# Mutating a minibinder against a Pyxidicoccus response regulator

The target, a response regulator from Pyxidicoccus: MDRILIVDDEVQVCRSLGRLFRREGFAVETAEGGPEALLVLDTFRPDVVLTDFRMPRMNGAQLLAEVRRRLPRTLRIILSGYSDLVSVMAPLQDGEISRFICKPWDNDTLAPAIRAMLTPSDARAARKASTPTGERS

The starting minibinder: SYFKNLRAIYYVENKGKKYKIEVYDNGIVVYNEKGEEMPIIFTAKQSEKEIREILEKVIDYLLQ

Predicted complex (target, then binder):
Amino acid sequence: MDRILIVDDEVQVCRSLGRLFRREGFAVETAEGGPEALLVLDTFRPDVVLTDFRMPRMNGAQLLAEVRRRLPRTLRIILSGYSDLVSVMAPLQDGEISRFICKPWDNDTLAPAIRAMLTPSDARAARKASTPTGERS
Amino acid sequence: SYFKNLRAIYYVENKGKKYKIEVYDNGIVVYNEKGEEMPIIFTAKQSEKEIREILEKVIDYLLQ
């Protein structure tokens, strides 16, 4: 069973996405902010973290950098409006963020798209982001 | 693959680095010189105006 942590400071978004992913057969946890999401990681090891970018106190890119440190094989996805794209292009290019998905999402295609990203053929972005080559000199 | 109906291809070169941008109905994929993908994914339909705005943001980032 694929495991997803959904992070968004809007409770209704967490509820809607939680229902969507549970219906699609994911094990689901939700968090209403970056700090709460990090607490959830203590007991829930997700295959994917899906987070909004703009959140109080800790933005989605800051959250995903810490997720990469704790769980380097976890897929790290921003789900945000395209107005935020410029703000996340550098971490996307550097592999701190595995994927960017534009809002609005489609309820019928979002979970299948994310499940496809967890297959071996799509896992290269997570491996690139979580296994840097810098240990070899 | 996930991406459907290629609409356009752009080539961008800046400061000796080369990029290819493929625009699809359901996303934009940027390839660096190593062929590594930086995909921007649409699950809902985006308007032509929105796709152009996203493409412009990507190009501007690559040209900085």
């Amino acid at each position: 069973m694929d495991r997803i942590l959904i992070v968004d400071d809007e409770v209704q978004v967490c509820r809607s996405l939680g229902r969507l992913f549970r219906r699609e057969g994911f094990a689901v946890e939700t968090a209403e902010g970056g700090p709460e999401a990090l607490l959830v990681l203590d007991t829930f090891r997700p295959d994917v973290v899906l987070t909004d970018f703009r959140m109080p106190r800790m933005n989605g890119a800051q959250l995903l950098a810490e997720v990469r440190r704790r769980l380097p094989r976890t897929l790290r996805i921003i789900l945000s409006g395209y107005s935020d794209l410029v703000s996340v292009m550098a971490p996307l290019q550097d592999g701190e963020i595995s994927r960017f998905i534009c809002k609005p999402w489609d309820n019928d295609t979002l979970a299948p798209a994310i499940r496809a990203m967890l297959t071996p053929s799509d896992a290269r972005a997570a491996r690139k982001a979580s296994t840097p080559t810098g240990e070899r000199s | 693959s996930y991406f459907k109906n290629l609409r356009a291809i752009y080539y961008v070169e800046n400061k000796g680095k080369k990029y290819k941008i493929e625009v699809y109905d359901n996303g934009i994929v940027v390839y660096n010189e190593k062929g590594e993908e930086m995909p921007i994914i649409f699950t809902a339909k985006q308007s032509e105006k929105e796709i152009r705005e996203i493409l412009e943001k990507v190009i501007d980032y690559l040209l900085q």

Every structure and outcome here is a computed prediction, not a laboratory measurement.

## The binder's pairing strand and its flanks

The first candidate carried Glu37Gln+Ile40Phe+Glu50Leu. On the binder's fourth strand, Glu37 formed a salt bridge with target Arg124 and Ile40 rested against target Leu85, while Glu50, on the helix, lay against target Tyr82. Predicted affinity was much lower than for the starting design, which remained the baseline. Leu50 reached target Tyr82 and Cys102, but Gln37 and Phe40 found no steady partner. The binder shifted and lost its backbone hydrogen bond to target Cys102, perhaps because the phenyl ring did not fit.

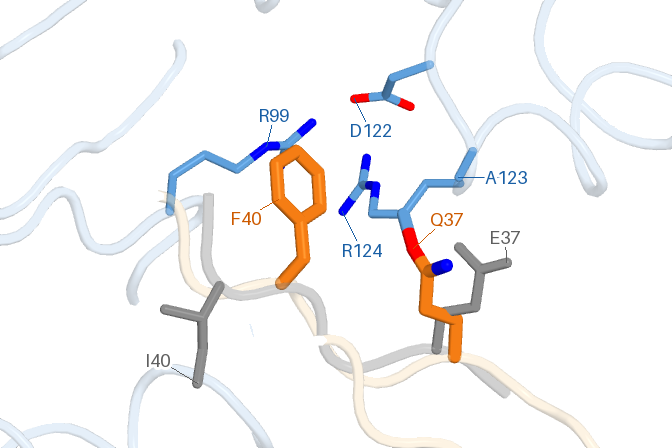
Ile40Phe and Glu37Gln with target Arg99 and Arg124, the old binder laid onto the new pose, with old side chains gray, new ones orange and target residues blue. Only one of the repeated predictions is pictured each time, with dashes for its possible hydrogen bonds; some don't hold up in repeat predictions, and the text doesn't count them.

Next came Tyr19Val+Gln46Ile+Glu50Gln. Tyr19 only grazed target Gln93, Gln46 grazed target Cys102 to Pro104, and Glu50 lay against target Tyr82. The set was predicted to be tolerated, with no real change, and was not kept. Gln50 still met Tyr82, while the marginal contacts and binder Glu37's salt bridge vanished, suggesting that these mattered little.

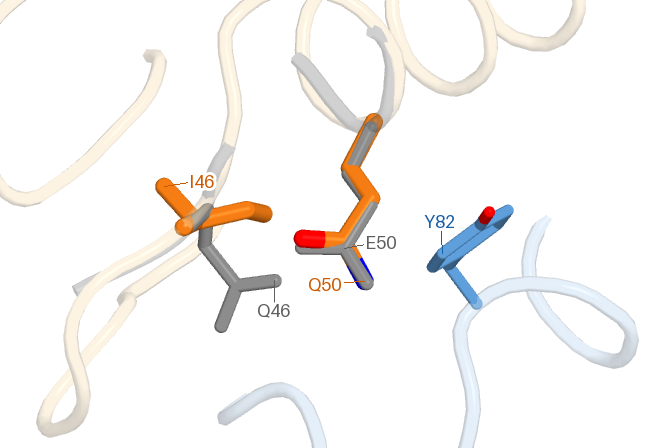
Glu50Gln and Gln46Ile with target Tyr82, the old binder overlaid on the new pose.

Ile41Thr+Thr43Ser+Glu53Gln altered more central positions. Ile41 nestled against target Arg99, Ile101 and Met117, its backbone pairing with target Phe100 and Cys102. Thr43 hydrogen-bonded to target Asp106 and Thr109 and touched Leu110, and Glu53 hydrogen-bonded to target Tyr82. Predicted affinity fell. The hydrogen bonds survived, but Thr41 no longer reached Arg99; a small polar residue may cover this greasy patch poorly.

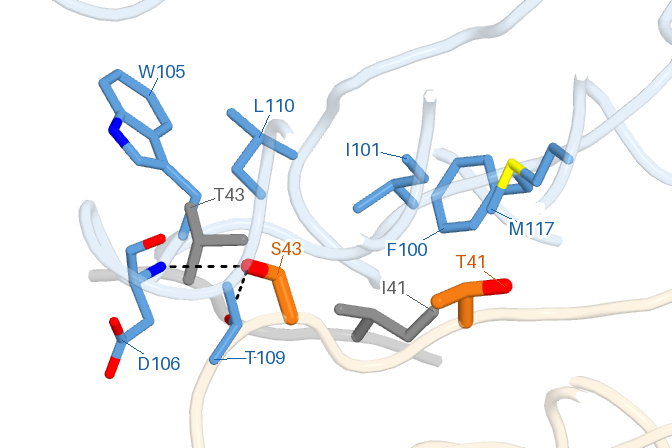
Thr43Ser and Ile41Thr with target Ile101, Asp106, Thr109 and Met117.

Ile41Glu+Ala44Ser changed the same isoleucine along with a loop alanine that sat against target Pro104, Trp105 and Asp106. This pair was predicted to be damaging. Glu41 gained a salt bridge to target Arg99 and Ser44 a hydrogen bond to Pro104's backbone, but both gave up their packing. The polar bonds apparently did not repay that loss.

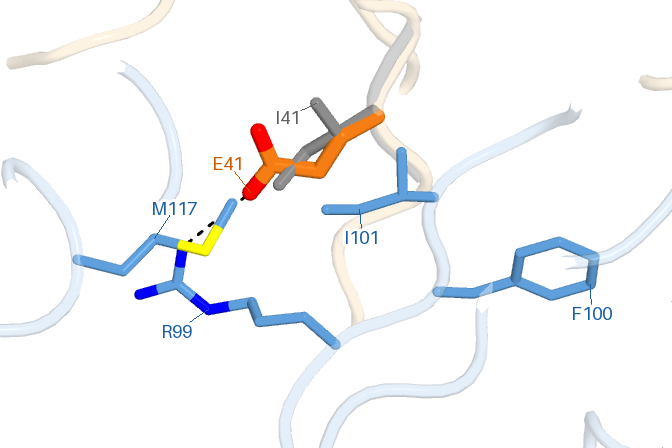
Ile41Glu with target Arg99, Ile101 and Met117.

In Glu37Trp+Phe42Lys+Glu50Ser, the replaced residues had contacted target Arg124, Cys102 and Tyr82, respectively. Predicted affinity dropped sharply. Trp37 found target Ala126, but Lys42 hardly reached Cys102 and Ser50 lost Tyr82. Binder Thr43 also lost its bond to target Asp106, so removing the neighboring ring may have loosened the loop.

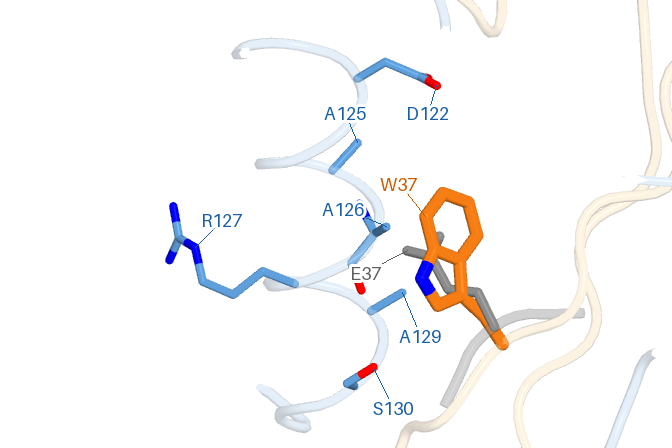
Glu37Trp with target Ala125, Ala126 and Arg127, the old binder overlaid on the new pose.

Ile40Ala+Ala44Ser shortened the side chain facing target Leu85 and added a hydroxyl beside target Pro104 to Asp106. It was predicted to be severely damaging. The binder slid, Ala40 took over Ile41's backbone bond to target Phe100, and Ser44 made only glancing contact. Isoleucine at 40 probably helped hold the strands in register.

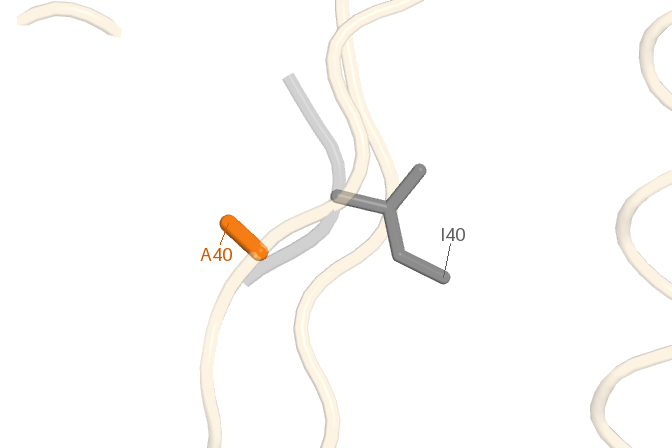
Ile40Ala, the old binder overlaid on the new pose, with no target residue close enough to draw.

## Around target Gln93 and Arg99

Pro39Arg+Tyr61His replaced a strand proline lying against target Arg99 and a helix tyrosine that touched target Met89 and Ala90 and hydrogen-bonded to Gln93. Predicted affinity was higher, and this candidate became the baseline. His61 preserved the tyrosine's contacts. Arg39, despite the like charge of Arg99, stayed against it, formed a salt bridge with target Asp122 and added a backbone hydrogen bond to target Phe100. Proline lacks a backbone NH, so replacing it plausibly extended the strand pairing, though neither mutation was tested alone.

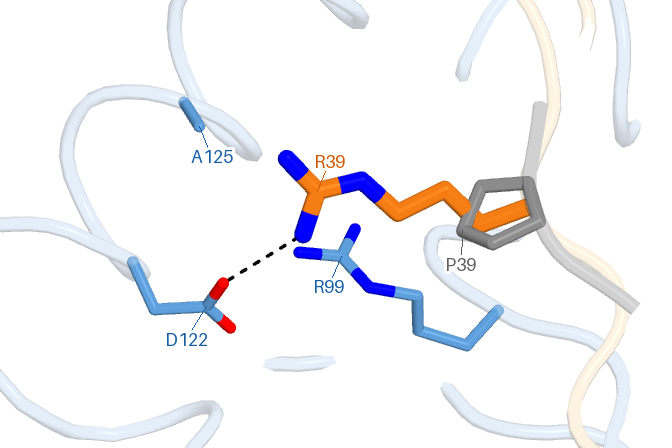
Pro39Arg with target Arg99, Asp122 and Ala125.

Glu37Tyr+Ile40Trp put aromatic rings where Glu37 now bonded to target Gln93 and Ile40 touched target Leu85 and Phe100. Predicted affinity was far below the new baseline. Tyr37 merely brushed target Arg127, Trp40 moved to target Arg99, and the displaced binder lost Arg39's backbone bond. Position 40 again seemed sensitive to shape.

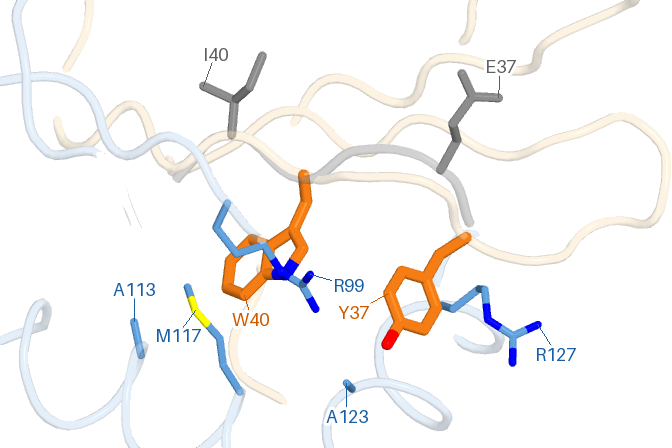
Ile40Trp and Glu37Tyr with target Arg99, Met117 and Arg127, the old binder overlaid on the new pose.

Ala44Val+Leu62Val enlarged the alanine beside target Pro104 to Asp106 and trimmed a helix leucine that skimmed target Gln93. The combination was predicted to be damaging. Val44 kept the same partners, Val62 had none, and binder Ile40 lost touch with target Phe100. These small differences offered no clear cause.

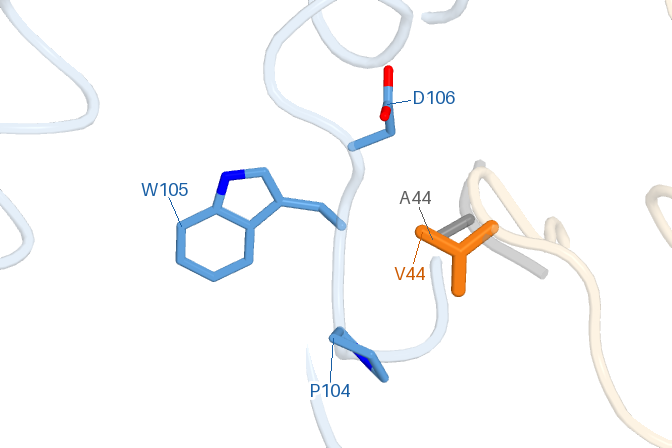
Ala44Val with target Pro104, Trp105 and Asp106.

Arg39Tyr+Leu62Gln changed that same peripheral leucine and the arginine contacting target Arg99, Phe100 and Asp122. Predicted affinity declined steeply. Gln62 stayed marginal, while in a shifted pose Tyr39 lay against target Met89 and Leu92, without the backbone bond to Phe100. Having a backbone NH at 39 was evidently not enough.

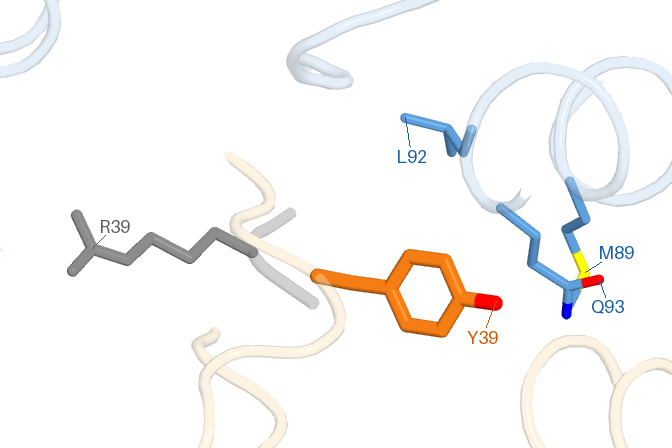
Arg39Tyr with target Met89, Leu92 and Gln93, the old binder overlaid on the new pose.

## The middle and ends of the pairing strand

Glu36Val+Ile41Leu changed a residue with no steady target contact and the isoleucine against target Ile101 and Met117. Predicted affinity was essentially unchanged, and the baseline stood. Val36 remained uninvolved. Leu41 retained the packing and backbone bonds and also touched target Arg99, suggesting that a similarly sized aliphatic residue could serve here.

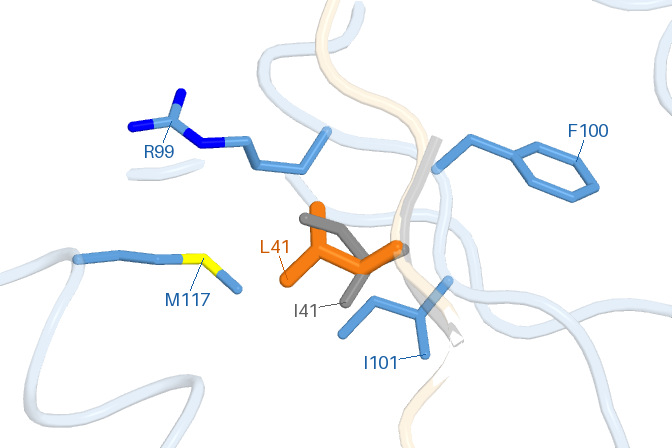
Ile41Leu with target Arg99, Phe100, Ile101 and Met117.

Tyr2Thr+Phe42Leu removed aromatic rings that rested on target Ala113 and Cys102, respectively. The pair was predicted to be highly damaging. Thr2 lost its contact, Leu42 still reached Cys102, and binder Arg39's backbone bond disappeared. Either ring might have been bracing the interface.

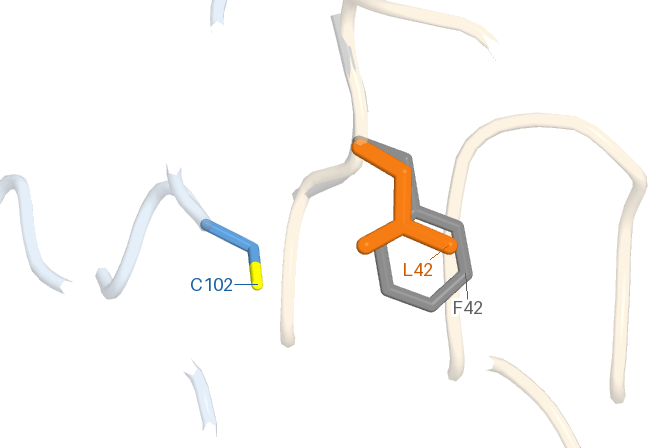
Phe42Leu with target Cys102.

With Tyr31Ile+Met38Ala, a third-strand tyrosine without steady target contact changed alongside a methionine touching target Met89, Leu92 and Gln93. This was predicted to be advantageous and became the baseline. Ile31 made no steady contact either, Ala38 kept only Leu92 and Gln93, and binder Glu37 let go of Gln93. The contacts did not explain the gain; a better-seated strand was one possibility.

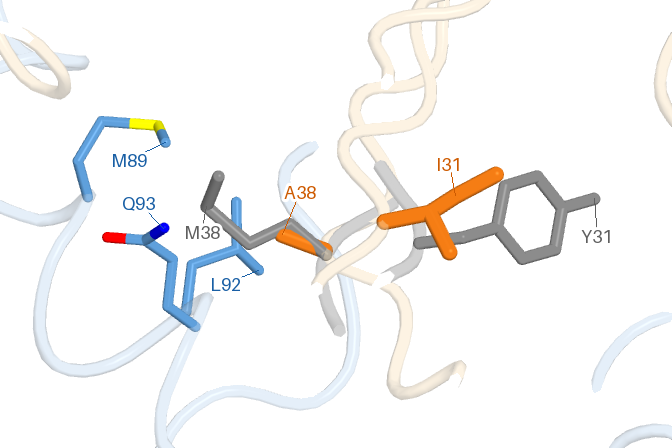
Met38Ala and Tyr31Ile with target Met89, Leu92 and Gln93.

Ala38Val+Ile40Met followed, at positions facing target Leu92 and Gln93, and Leu85 and Phe100, respectively. Predicted affinity was much lower. The pose moved, leaving both new side chains with only faint contact. Branching at 38 or the loss of isoleucine's shape at 40 could have been responsible.

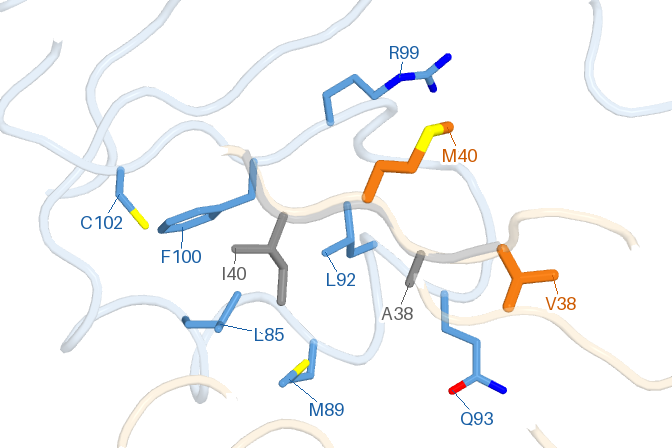
Ile40Met and Ala38Val with target Leu85, Leu92, Gln93 and Phe100.

Ile28Phe+Ala38Pro altered a third-strand residue with no steady target partner and the alanine against target Leu92 and Gln93. A large loss of predicted affinity resulted. Phe28 stayed out of contact, but the binder shifted, placing Pro38 by target Arg124 and Ala125 and breaking Arg39's bond to target Phe100. Proline's constrained backbone probably distorted the strand.

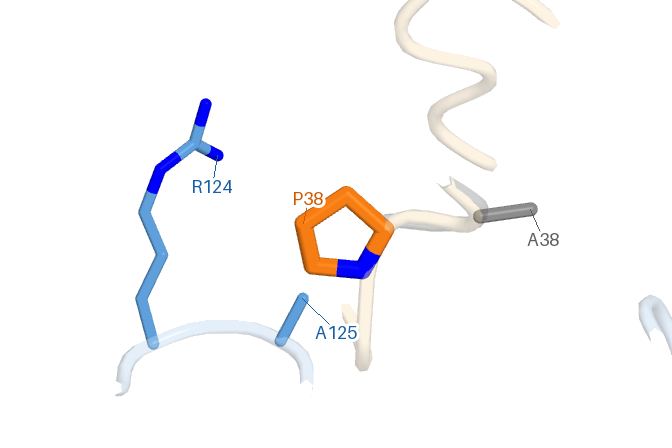
Ala38Pro with target Arg124 and Ala125, the old binder overlaid on the new pose.

## The binder's loop and helix

Ile41Phe+Thr43Trp+Ile54Tyr introduced rings at the target's Ile101 and Met117 patch, beside its Asp106, Thr109 and Leu110, and where helix residue Ile54 met target Tyr82. The mutations were predicted to be severely damaging. No reliable placement of the binder emerged, so crowding was plausible but could not be traced to any position.

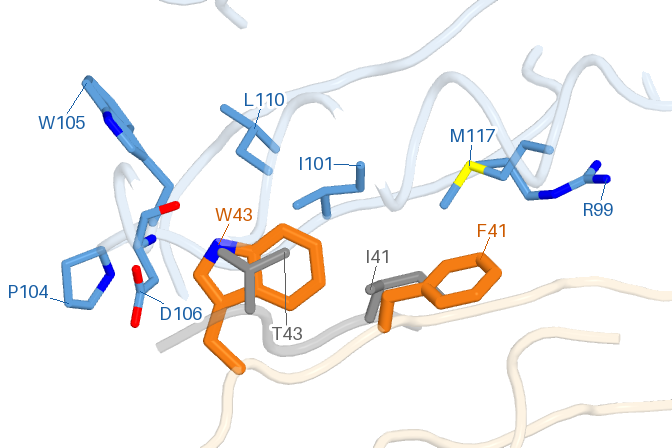
Thr43Trp and Ile41Phe with target Ile101, Trp105, Leu110 and Met117.

Arg39Lys+Gln46His+Glu53Gln changed the arginine beside target Arg99 and Phe100, which by now lacked its salt bridge, the glutamine skimming target Cys102 to Pro104, and the glutamate bonded to target Tyr82. Predicted affinity fell a long way. Each replacement reproduced its predecessor's contacts, leaving the loss unexplained.

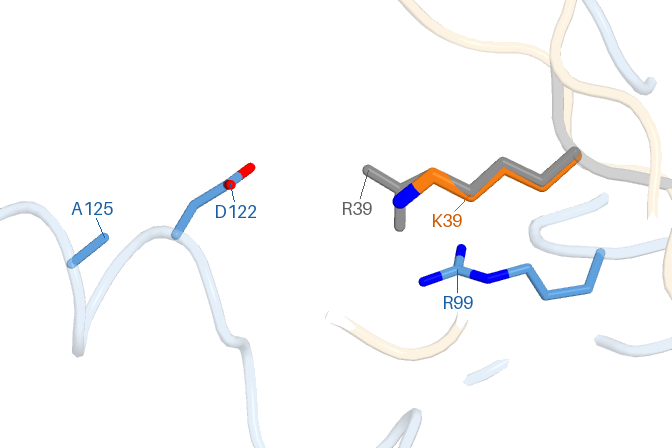
Arg39Lys with target Arg99, Asp122 and Ala125.

Gln46Lys+Lys57Leu+Val58Ile combined that lightly engaged glutamine with helix positions touching target Tyr82 and Val86 (Lys57) and Met89 (Val58). Predicted affinity rose, making this the baseline. Lys46 settled against target Cys102, Leu57 kept the lysine's partners, and Ile58 reached target Leu85. Binder Val30, Asn32 and Glu36 engaged target Gln93, although Ala44 and Glu50 lost contacts. A more hydrophobic helix face likely suited this largely nonpolar target helix, but the credit belonged to the set.

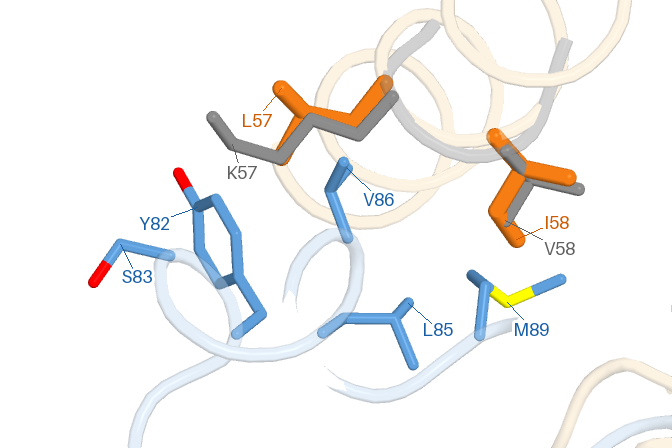
Lys57Leu and Val58Ile with target Tyr82, Leu85, Val86 and Met89.

Glu37Leu+Ile41Met+Ala44Tyr changed the isoleucine against target Arg99, Ile101 and Met117, plus residues now only brushing target Leu92 and Gln93 (Glu37) and Pro104 to Asp106 (Ala44). It was predicted to be damaging and was dropped. Leu37 remained marginal, Met41 kept the isoleucine's partners and Tyr44 pressed against the target loop, while binder Asn32 and His61 lost target Gln93 and Val86. Extra contact at the loop may have cost fit elsewhere.

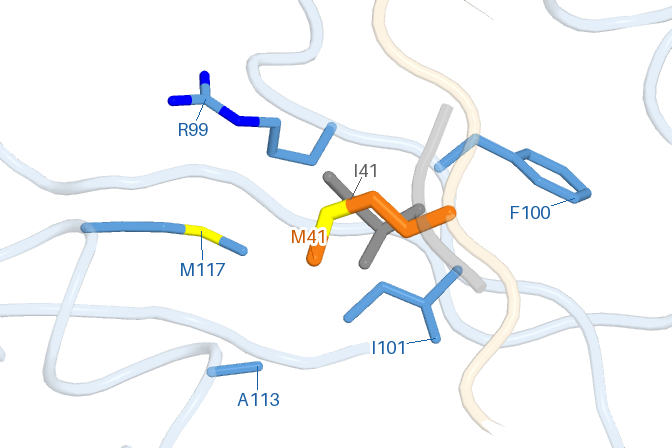
Ile41Met with target Arg99, Ile101, Ala113 and Met117.

## The interface as a whole

The best design carried Tyr31Ile+Met38Ala+Pro39Arg+Gln46Lys+Lys57Leu+Val58Ile+Tyr61His. Its predicted affinity was far higher than that of the starting design, and its interface was modelled with confidence.

Its sequence: SYFKNLRAIYYVENKGKKYKIEVYDNGIVVINEKGEEARIIFTAKKSEKEIREILELIIDHLLQ

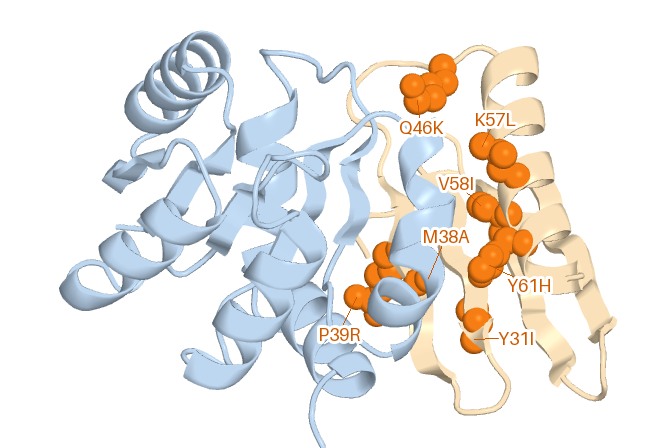
The final complex, with the target pale blue, the binder pale orange and side chains that differ from the start as orange spheres.

The predictions favored a binder strand paired through the backbone of residues 39 and 41 with target Phe100 and Cys102. Along it, they preferred alanine at 38, arginine at 39, isoleucine at 40 against target Leu85, Leu92 and Phe100, and isoleucine or leucine at 41 against target Ile101 and Met117. In the following loop, they favored keeping Phe42, the hydrogen-bonding Thr43 and a small Ala44, with lysine at 46. On the binder's helix, aliphatic residues at 54, 57 and 58 suited target Tyr82, Leu85 and Val86, flanked by Glu53 bonding to Tyr82 and His61 against Val86 and Met89.

Since mutations always came in groups, these preferences were inferences. The changes to avoid were proline at 38 or 39, polar residues at 41, extra aromatic bulk along the pairing strand, and replacing Ile40, which coincided with a shifted pose every time. Salt bridges at the rim appeared dispensable, and the predictions rewarded a well-seated strand and helix more consistently than added contacts.